# A helical minibinder against the molybdopterin synthase sulfur carrier subunit

This site on the seed-plant molybdopterin synthase sulfur carrier subunit posed a problem of mixed chemistry. Hydrophobic side chains on its strands lay between an acidic loop bearing a tyrosine and a helix carrying both charges, with a tail rich in proline and glycine alongside. A binder had to cover the greasy surface while accommodating the polar groups around it.

Target sequence: MDKEVITKIESDDTSSVEIKVLLFARARELAGVPDLTLKMPSGSTTQKCMDELVLKFPSLEEVRCCVVLALNEEYTTDSAIVQHRDELAIIPPISGG

Starting binder, 80 residues: DDELYEEFIEIAEEYLDLVEKRKLDEKEVEEIRDKATSYMLRLPSSGLPRSKKRKVLRKFIKLLKLIDEFLELLRRRSNQ

Structure prediction before any mutation:
Amino acid sequence: MDKEVITKIESDDTSSVEIKVLLFARARELAGVPDLTLKMPSGSTTQKCMDELVLKFPSLEEVRCCVVLALNEEYTTDSAIVQHRDELAIIPPISGG
Amino acid sequence: DDELYEEFIEIAEEYLDLVEKRKLDEKEVEEIRDKATSYMLRLPSSGLPRSKKRKVLRKFIKLLKLIDEFLELLRRRSNQ
């Protein structure tokens, strides 16, 4: 009977997740770091991750409207759910927009 | 199609080779960073299949990580 395993998996989903954020080009310059670990509530979207990044680095507001997001080396949208140990790449525009 | 895919891969490998030779100055490496980023921004609308877009993106992410490491090295040496 595997119901205990199922329960444990569901309980683990109520915790926080940690993701690695990769910052390139103008986003790296604005934040002053090449990457960081971001702790988010379980179930957070990539949009919420971007909101949190702008709270930590207000300068990122400059590029927020125009970034392309990639999750685990795959292009994604602002509504994807992040998982523990995911890698979120922030790809900003080259020229101002 | 296969020609467009090969073009993206060849460009990424050419830029990797240029950066790995460590003969470029900081401005030249920053120019390659900008060009590589422009290809990454164009890739979603390229018409390539999803699996090929991921393979190309993986190559460009590796390139940008290497560029970041080399820029840090160049900036450290210029500060010494």
């Amino acid at each position: 009977m595997d119901k205990e395993v199922i329960t444990k998996i569901e309980s683990d989903d109520t915790s926080s997740v940690e993701i690695k954020v990769l910052l390139f080009a103008r986003a790296r310059e604005l934040a002053g770091v090449p990457d960081l670990t971001l702790k988010m509530p379980s179930g957070s979207t990539t949009q919420k991750c971007m909101d949190e990044l702008v709270l930590k680095f207000p300068s990122l507001e400059e590029v927020r409207c125009c970034v392309v997001l990639a999750l685990n080396e795959e292009y994604t949208t602002d509504s994807a759910i992040v998982q523990h140990r995911d890698e979120l790449a922030i790809i900003p525009p080259i020229s101002g927009g | 199609d296969d020609e467009l895919y090969e073009e993206f891969i060849e460009i990424a490998e050419e830029y990797l080779d240029l950066v790995e030779k460590r003969k470029l100055d900081e401005k030249e490496v920053e120019e390659i960073r900008d060009k590589a980023t422009s290809y990454m921004l164009r890739l979603p609308s390229s018409g390539l299949p999803r699996s090929k877009k991921r393979k190309v993106l993986r190559k460009f992410i590796k390139l940008l990580k290497l560029i970041d490491e080399f820029l840090e090295l160049l900036r450290r040496r210029s500060n010494q």

All structures and outcomes here were computed, and none has experimental backing.

The starting binder used its second and third helices. Helix 2 met the target's tail around I94 and reached Y75, while helix 3 ran from the target's acidic E73 and E74 past F24 to R28. Substitutions always refer to the binder, and each mutant was compared with the parent sequence, meaning the best design at that point.

## The charged flanks

What D34M+D68S produced was much weaker predicted binding. On helix 2, D34 had rested against target I94, and on helix 3, D68 had lain against target R28. Methionine and serine only grazed those partners. Losing a carboxylate beside an arginine could have been costly, but either substitution might have been responsible.

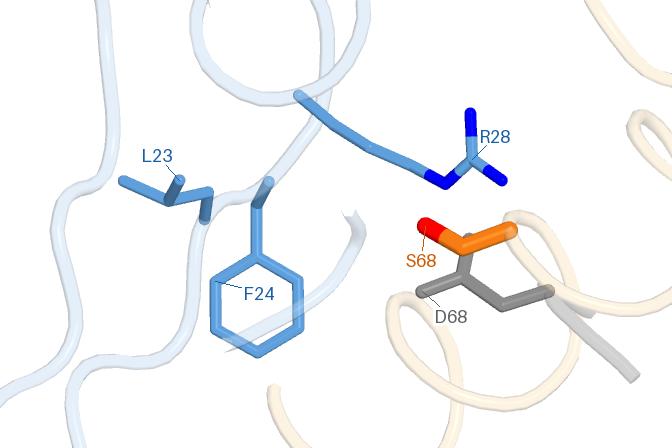
D68S near target L23, F24 and R28, with the old side chain gray, the new one orange and target residues blue. These views use one predicted model apiece and draw its polar contacts as dashes; the discussion ignores those that don't recur across predictions.

The takeaway for R50Y+D68V was that modelled binding deteriorated sharply. These helix 3 substitutions removed the arginine that formed a salt bridge with target E74 and the aspartate beside target R28. The mutant could not be placed reliably on the target, so lost charge pairing was only an inference from the old contacts.

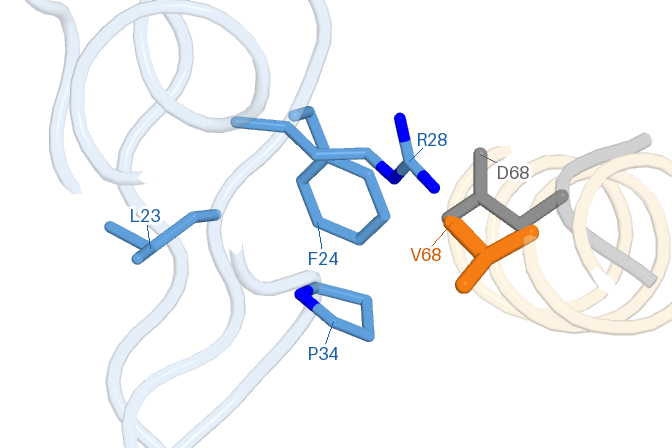
D68V with target L23, F24, R28 and P34.

The K35D+R58K mutant was predicted to bind more tightly than the parent sequence, and both substitutions were carried forward. Position 35, on helix 2, had no lasting contact with the target in either form. On helix 3, K58 still lay against target E73 but lacked the arginine's salt bridge. The contacts did not explain the gain.

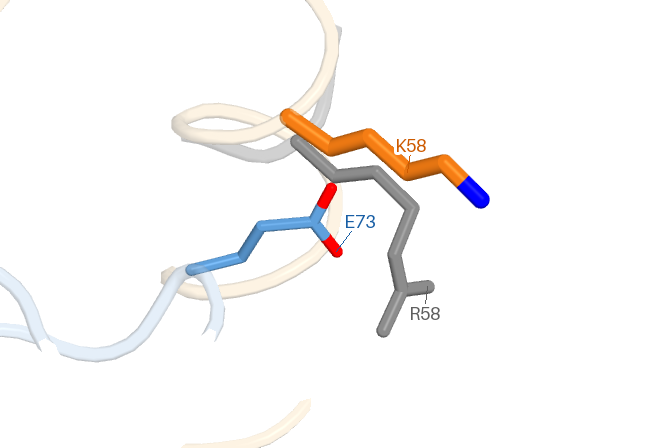
R58K beside target E73.

## The hydrophobic strands and the tyrosine beside them

L64I+E69Q made a likely poorer binder than the parent sequence in the prediction. On helix 3, isoleucine kept the leucine's contact with target F24, and position 69 stayed at the fringe of target R28. Binder I61 and K65 lost hold of target F24, while binder M40 gained it and binder L41 reached target P92. Branching near the backbone at position 64 may have disturbed the fit around the ring, though that substitution was not isolated.

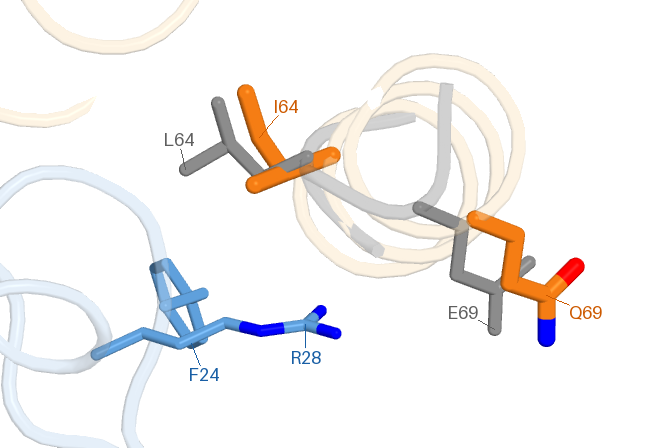
L64I+E69Q with target F24 and R28.

With P44Y+R50N in place, the binder was expected to bind worse. On helix 2, tyrosine kept the proline's contact with target Y75 and added V68. Asparagine at 50, however, gave up the salt bridge to target E74 and found no other partner, and binder R54 lost its hydrogen bond to the backbone of target N72. A looser grip on the acidic loop plausibly outweighed the extra packing.

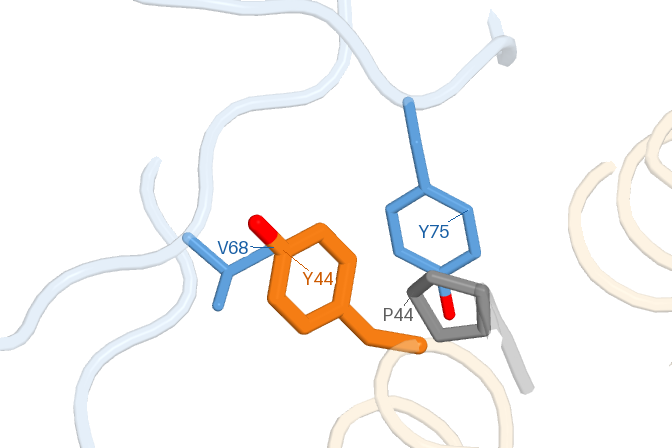
P44Y with target V68 and Y75.

D34V+L41F produced weaker computed binding. Valine stayed against target I94. Further along helix 2, L41 had touched target V68 and I94, whereas phenylalanine spread over V68, I91, P92 and P93. Meanwhile binder R33 came close to the like charge of target R28, and binder R54 lost its bond to the target's N72 backbone. The larger ring may have shifted the binder at the expense of its polar contacts, although the valine could also have contributed.

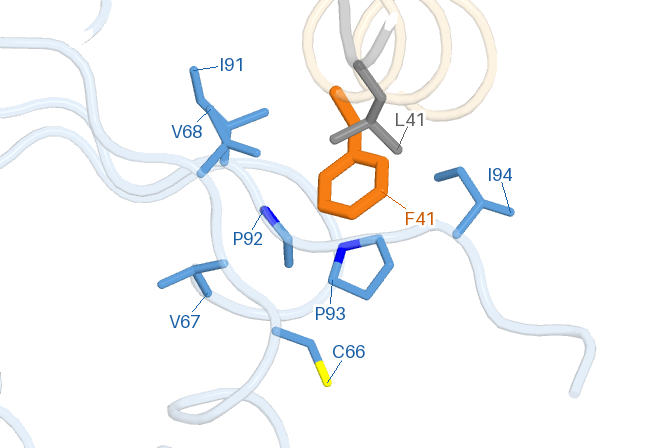
L41F among target V68, I91, P92, P93 and I94.

For I61L, the upshot was that predicted binding improved, and the leucine joined the parent sequence. This helix 3 position had contacted target F24 and E73, and now contacted F24 and I91. Moving the branch point thus traded a charged neighbour for a hydrophobic one, probably a better setting for an aliphatic side chain. Binder K65 left target F24, while binder D34 gained hydrogen bonds to the side chain and backbone of target S95.

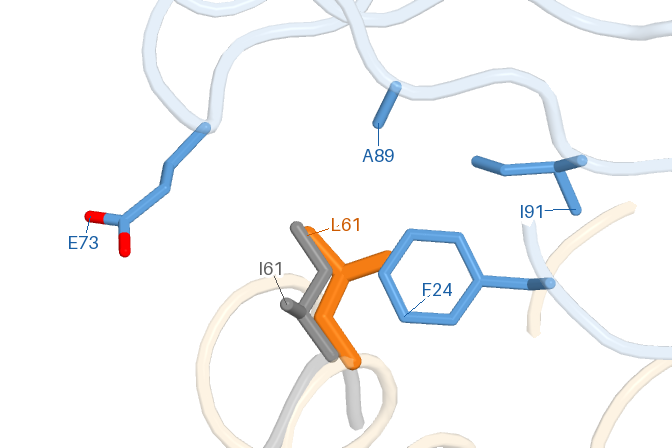
I61L with target F24, E73, A89 and I91.

As modelled, the Y39W+L41M mutant bound about as tightly as the parent sequence, and it was not kept. Neither aromatic residue at 39, on helix 2, engaged the target consistently. Methionine at 41 preserved the contact with target V68 and added I91, and binder T37 settled against target P93. That extra hydrophobic contact brought no evident benefit.

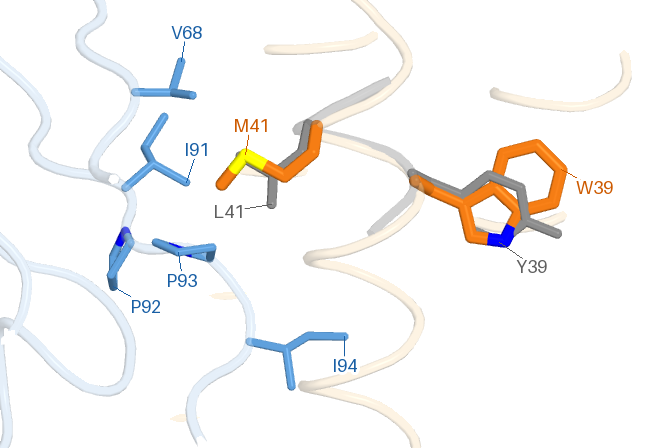
Y39W+L41M with target V68, I91, P92, P93 and I94.

## The scaffold and the length of helix 3

A12G+K27R left the binder likely on par with the parent sequence in predicted affinity, and was set aside. Neither position 12 on helix 1 nor position 27 on helix 2 held a target contact before or after. Glycine generally costs helix stability, and binder D34 lost its bond to the backbone of target S95, but neither showed in the outcome.

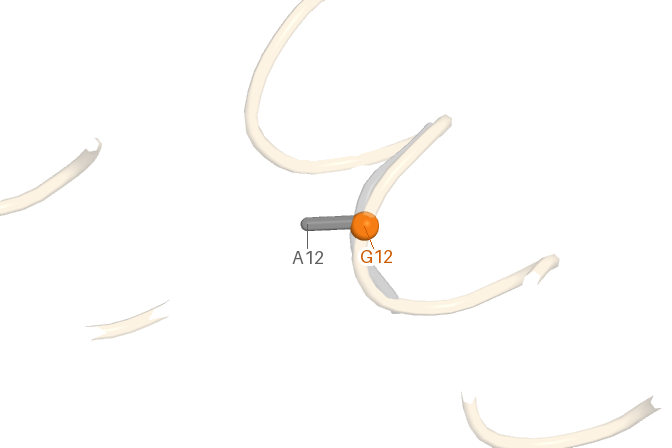
A12G, with no target residue near enough to draw.

With L57I+K65R in place, the modelled binder bound worse. On helix 3, L57 had lain along target E73, E74 and Y75, and isoleucine no longer reached E74. Position 65 only brushed target F24 and R28 with either side chain. Poorer coverage of the acidic loop was the simplest explanation, though the two substitutions were not separated.

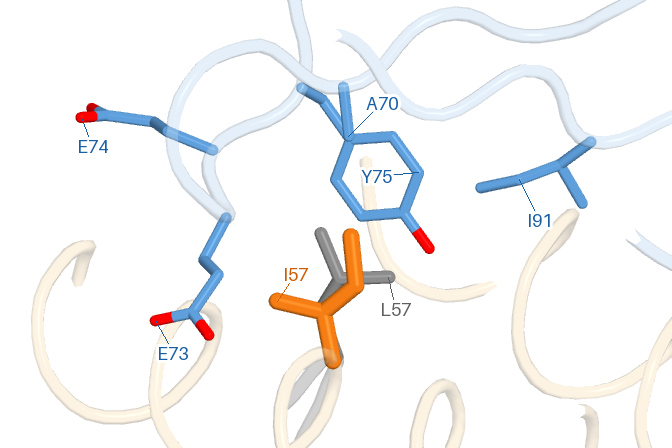
L57I with target A70, E73, E74, Y75 and I91.

What R22G produced was essentially unaltered predicted binding, so the parent sequence stood. This binder loop position had no persistent target partner as arginine or glycine. Elsewhere, binder L61 picked up target A89 and binder D34 let go of the target's S95 backbone, with no apparent net effect.

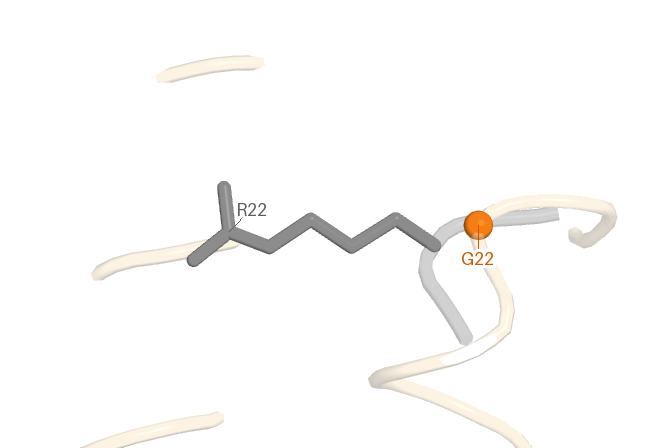
R22G, with no target residue close enough to show.

The takeaway for Y5F+E69D was that computed binding held steady, and neither substitution was retained. Position 5, on helix 1, stayed out of the interface. On helix 3, E69 had hardly reached target R28, whereas aspartate formed a salt bridge with it. An ion pair can cost about as much in lost hydration as it returns, which may be why this one added nothing discernible.

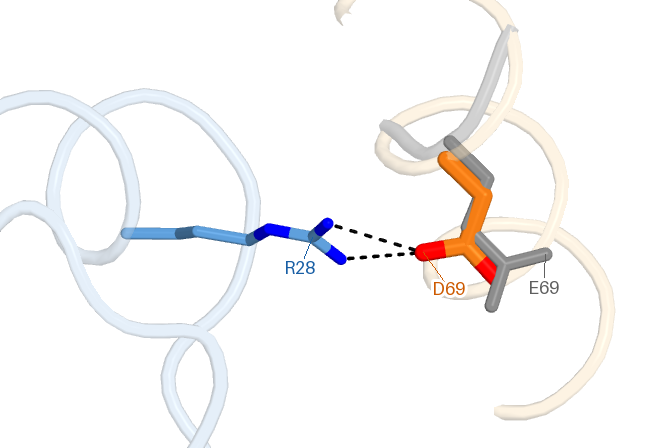
E69D beside target R28.

The D68K+R75E mutant was predicted to bind far less tightly than the parent sequence. On helix 3, D68 had hydrogen-bonded to the backbone of target A25 while lying against R28, and binder R75 had paired with target E29. After the charge reversals, lysine went instead to the target's P34 and D35, forming a salt bridge with the latter, and glutamate had no regular partner. Binder D34 also lost target S95. Each reversal set like against like at the target's helix, which probably displaced the binder. Every replacement of D68 had fared very badly, though always alongside another substitution.

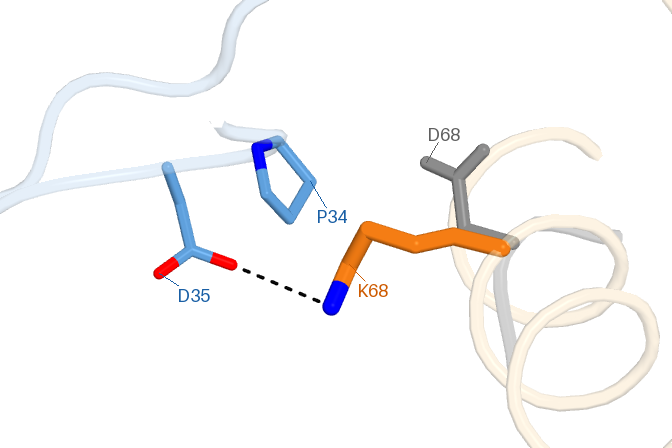
D68K near target P34 and D35, with the old binder laid onto the new pose.

## Helix 2, from the target's tail to its tyrosine

P44S gave a binder expected to be on par with the parent sequence, and the proline stayed. Serine lay against target Y75 just as proline had, and binder L61 gained a contact with target E73. The proline ring was apparently dispensable here.

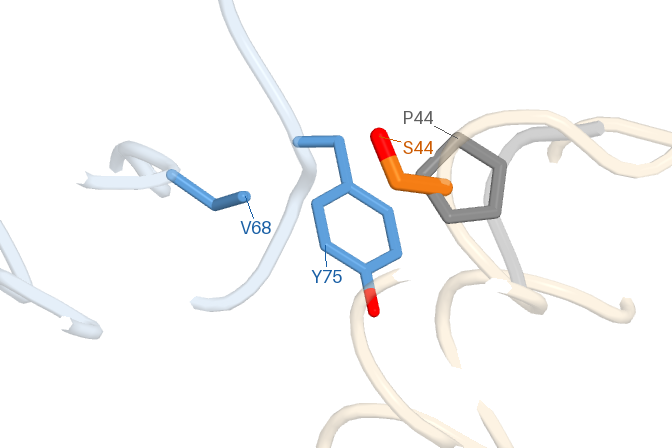
P44S with target V68 and Y75.

With L16Q+T37I in place, the binder was predicted to bind better, and both substitutions were carried forward. Position 16, on helix 1, made no sustained target contact either way. T37 had only skimmed target P92, P93 and I94, whereas isoleucine nestled against I94. Binder D34 also gained a hydrogen bond to the backbone of target G96, and binder L61 reached target A89. Replacing a hydroxyl with hydrocarbon plausibly suited this nonpolar stretch of the tail, although an indirect contribution from Q16 remained possible.

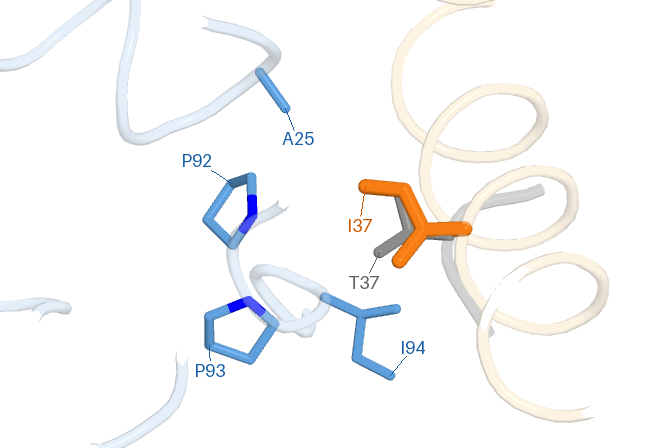
T37I with target A25, P92, P93 and I94.

P44Y on its own produced about the same modelled binding and was not adopted. Tyrosine again added target V68 to the contact with Y75, but binder L41 lost target V68 and binder D34 lost its bond to target G96. The gains and losses may have cancelled. This pointed to R50N as the liability in the earlier pair, with the caveat that the parent sequence had since changed.

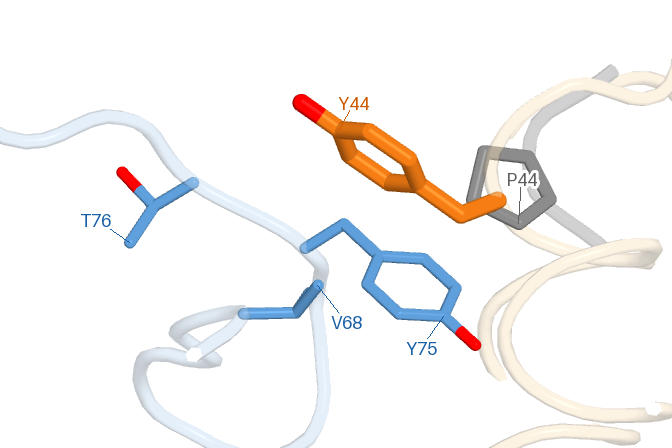
P44Y with target V68, Y75 and T76.

For L41M+P44R, the upshot was that predicted binding improved, and this mutant became the parent sequence. Methionine held target V68 as leucine had, while arginine extended the proline's contact with target Y75 to include V68. Arginine's long stem and flat guanidinium can both lie against an aromatic ring, and two flexible side chains may have shared the valine comfortably. L41M had made little difference alongside Y39W, which hinted at the arginine or the pairing without isolating either.

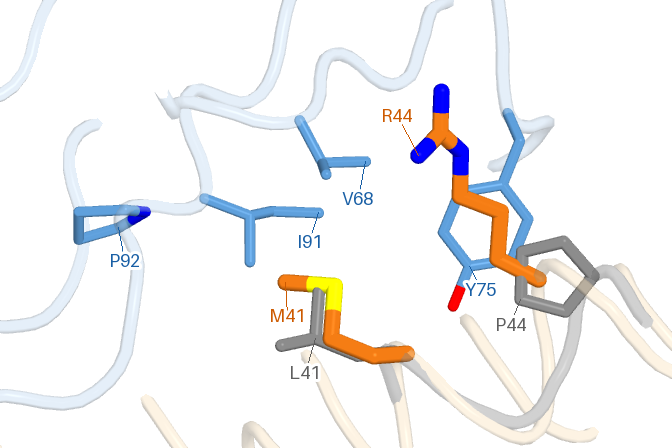
L41M+P44R with target V68, Y75, I91 and P92.

As computed, the R44H+E72D mutant bound far less tightly than the parent sequence. Histidine still touched target V68 and Y75, and aspartate on helix 3 kept the glutamate's salt bridge to target R28, so the local contacts explained little. Elsewhere, binder M40 lost its backbone hydrogen bond to target Y75 despite now leaning on it, binder L43 left that tyrosine, and binder R54 lost the backbone of target N72. The shorter side chains may have kept their partners by pulling the binder out of register with this loop.

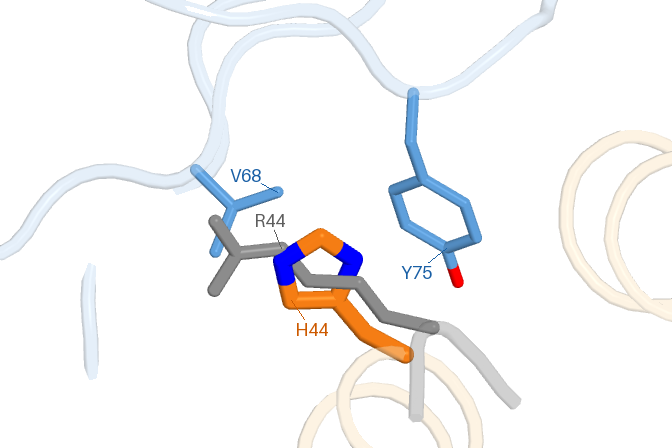
R44H with target V68 and Y75.

## The interface as a whole

The best design was the L41M+P44R mutant, which differed from the start by L16Q+K35D+T37I+L41M+P44R+R58K+I61L. It was predicted to bind far better than the starting binder, with a confidently modelled interface.

Final binder: DDELYEEFIEIAEEYQDLVEKRKLDEKEVEEIRDDAISYMMRLRSSGLPRSKKRKVLKKFLKLLKLIDEFLELLRRRSNQ

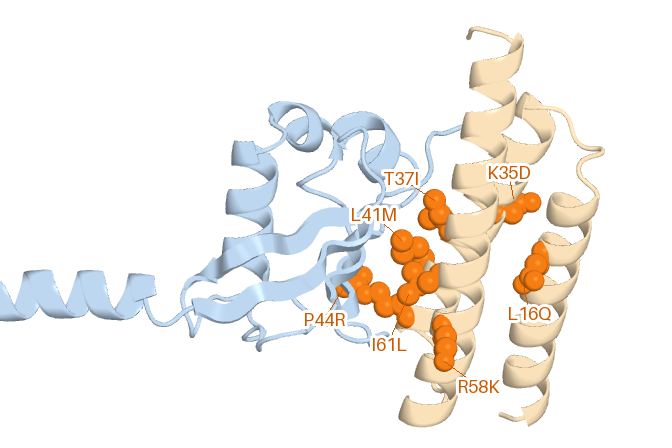
The final complex, with the target pale blue, the binder pale orange and the side chains that differ from the start as orange spheres.

The predictions favored an aliphatic centre with carefully matched shapes. Binder L61, the only gain traced to a single substitution, covered target F24, A89 and I91. Binder L64 also met target F24, and binder L57 lined the acidic loop. Designs with leucine did better than those with isoleucine at all three positions, whereas isoleucine at binder position 37 sat well against target I94. Binder M40 and M41 covered target I91 and V68 respectively. Target Y75 was held by the binder's M40 backbone, L43 and position 44, which tolerated several side chains and carried arginine in the best design.

Around that centre, the predictions favored complementary polar groups: binder R50 and R54 at the target's E73 and E74, binder D68 and E72 beside target R28, binder R33 and R75 opposite target E29, and binder D34 bonded to the backbone of the target's tail. They argued against replacing binder D34, R50 or D68, against phenylalanine at 41, and against shortening 44 and 72 together, though all of these warnings came from paired substitutions. Extra contacts alone often brought nothing, so the approach they favored was to refine the hydrophobic fit while preserving the polar anchors on either side.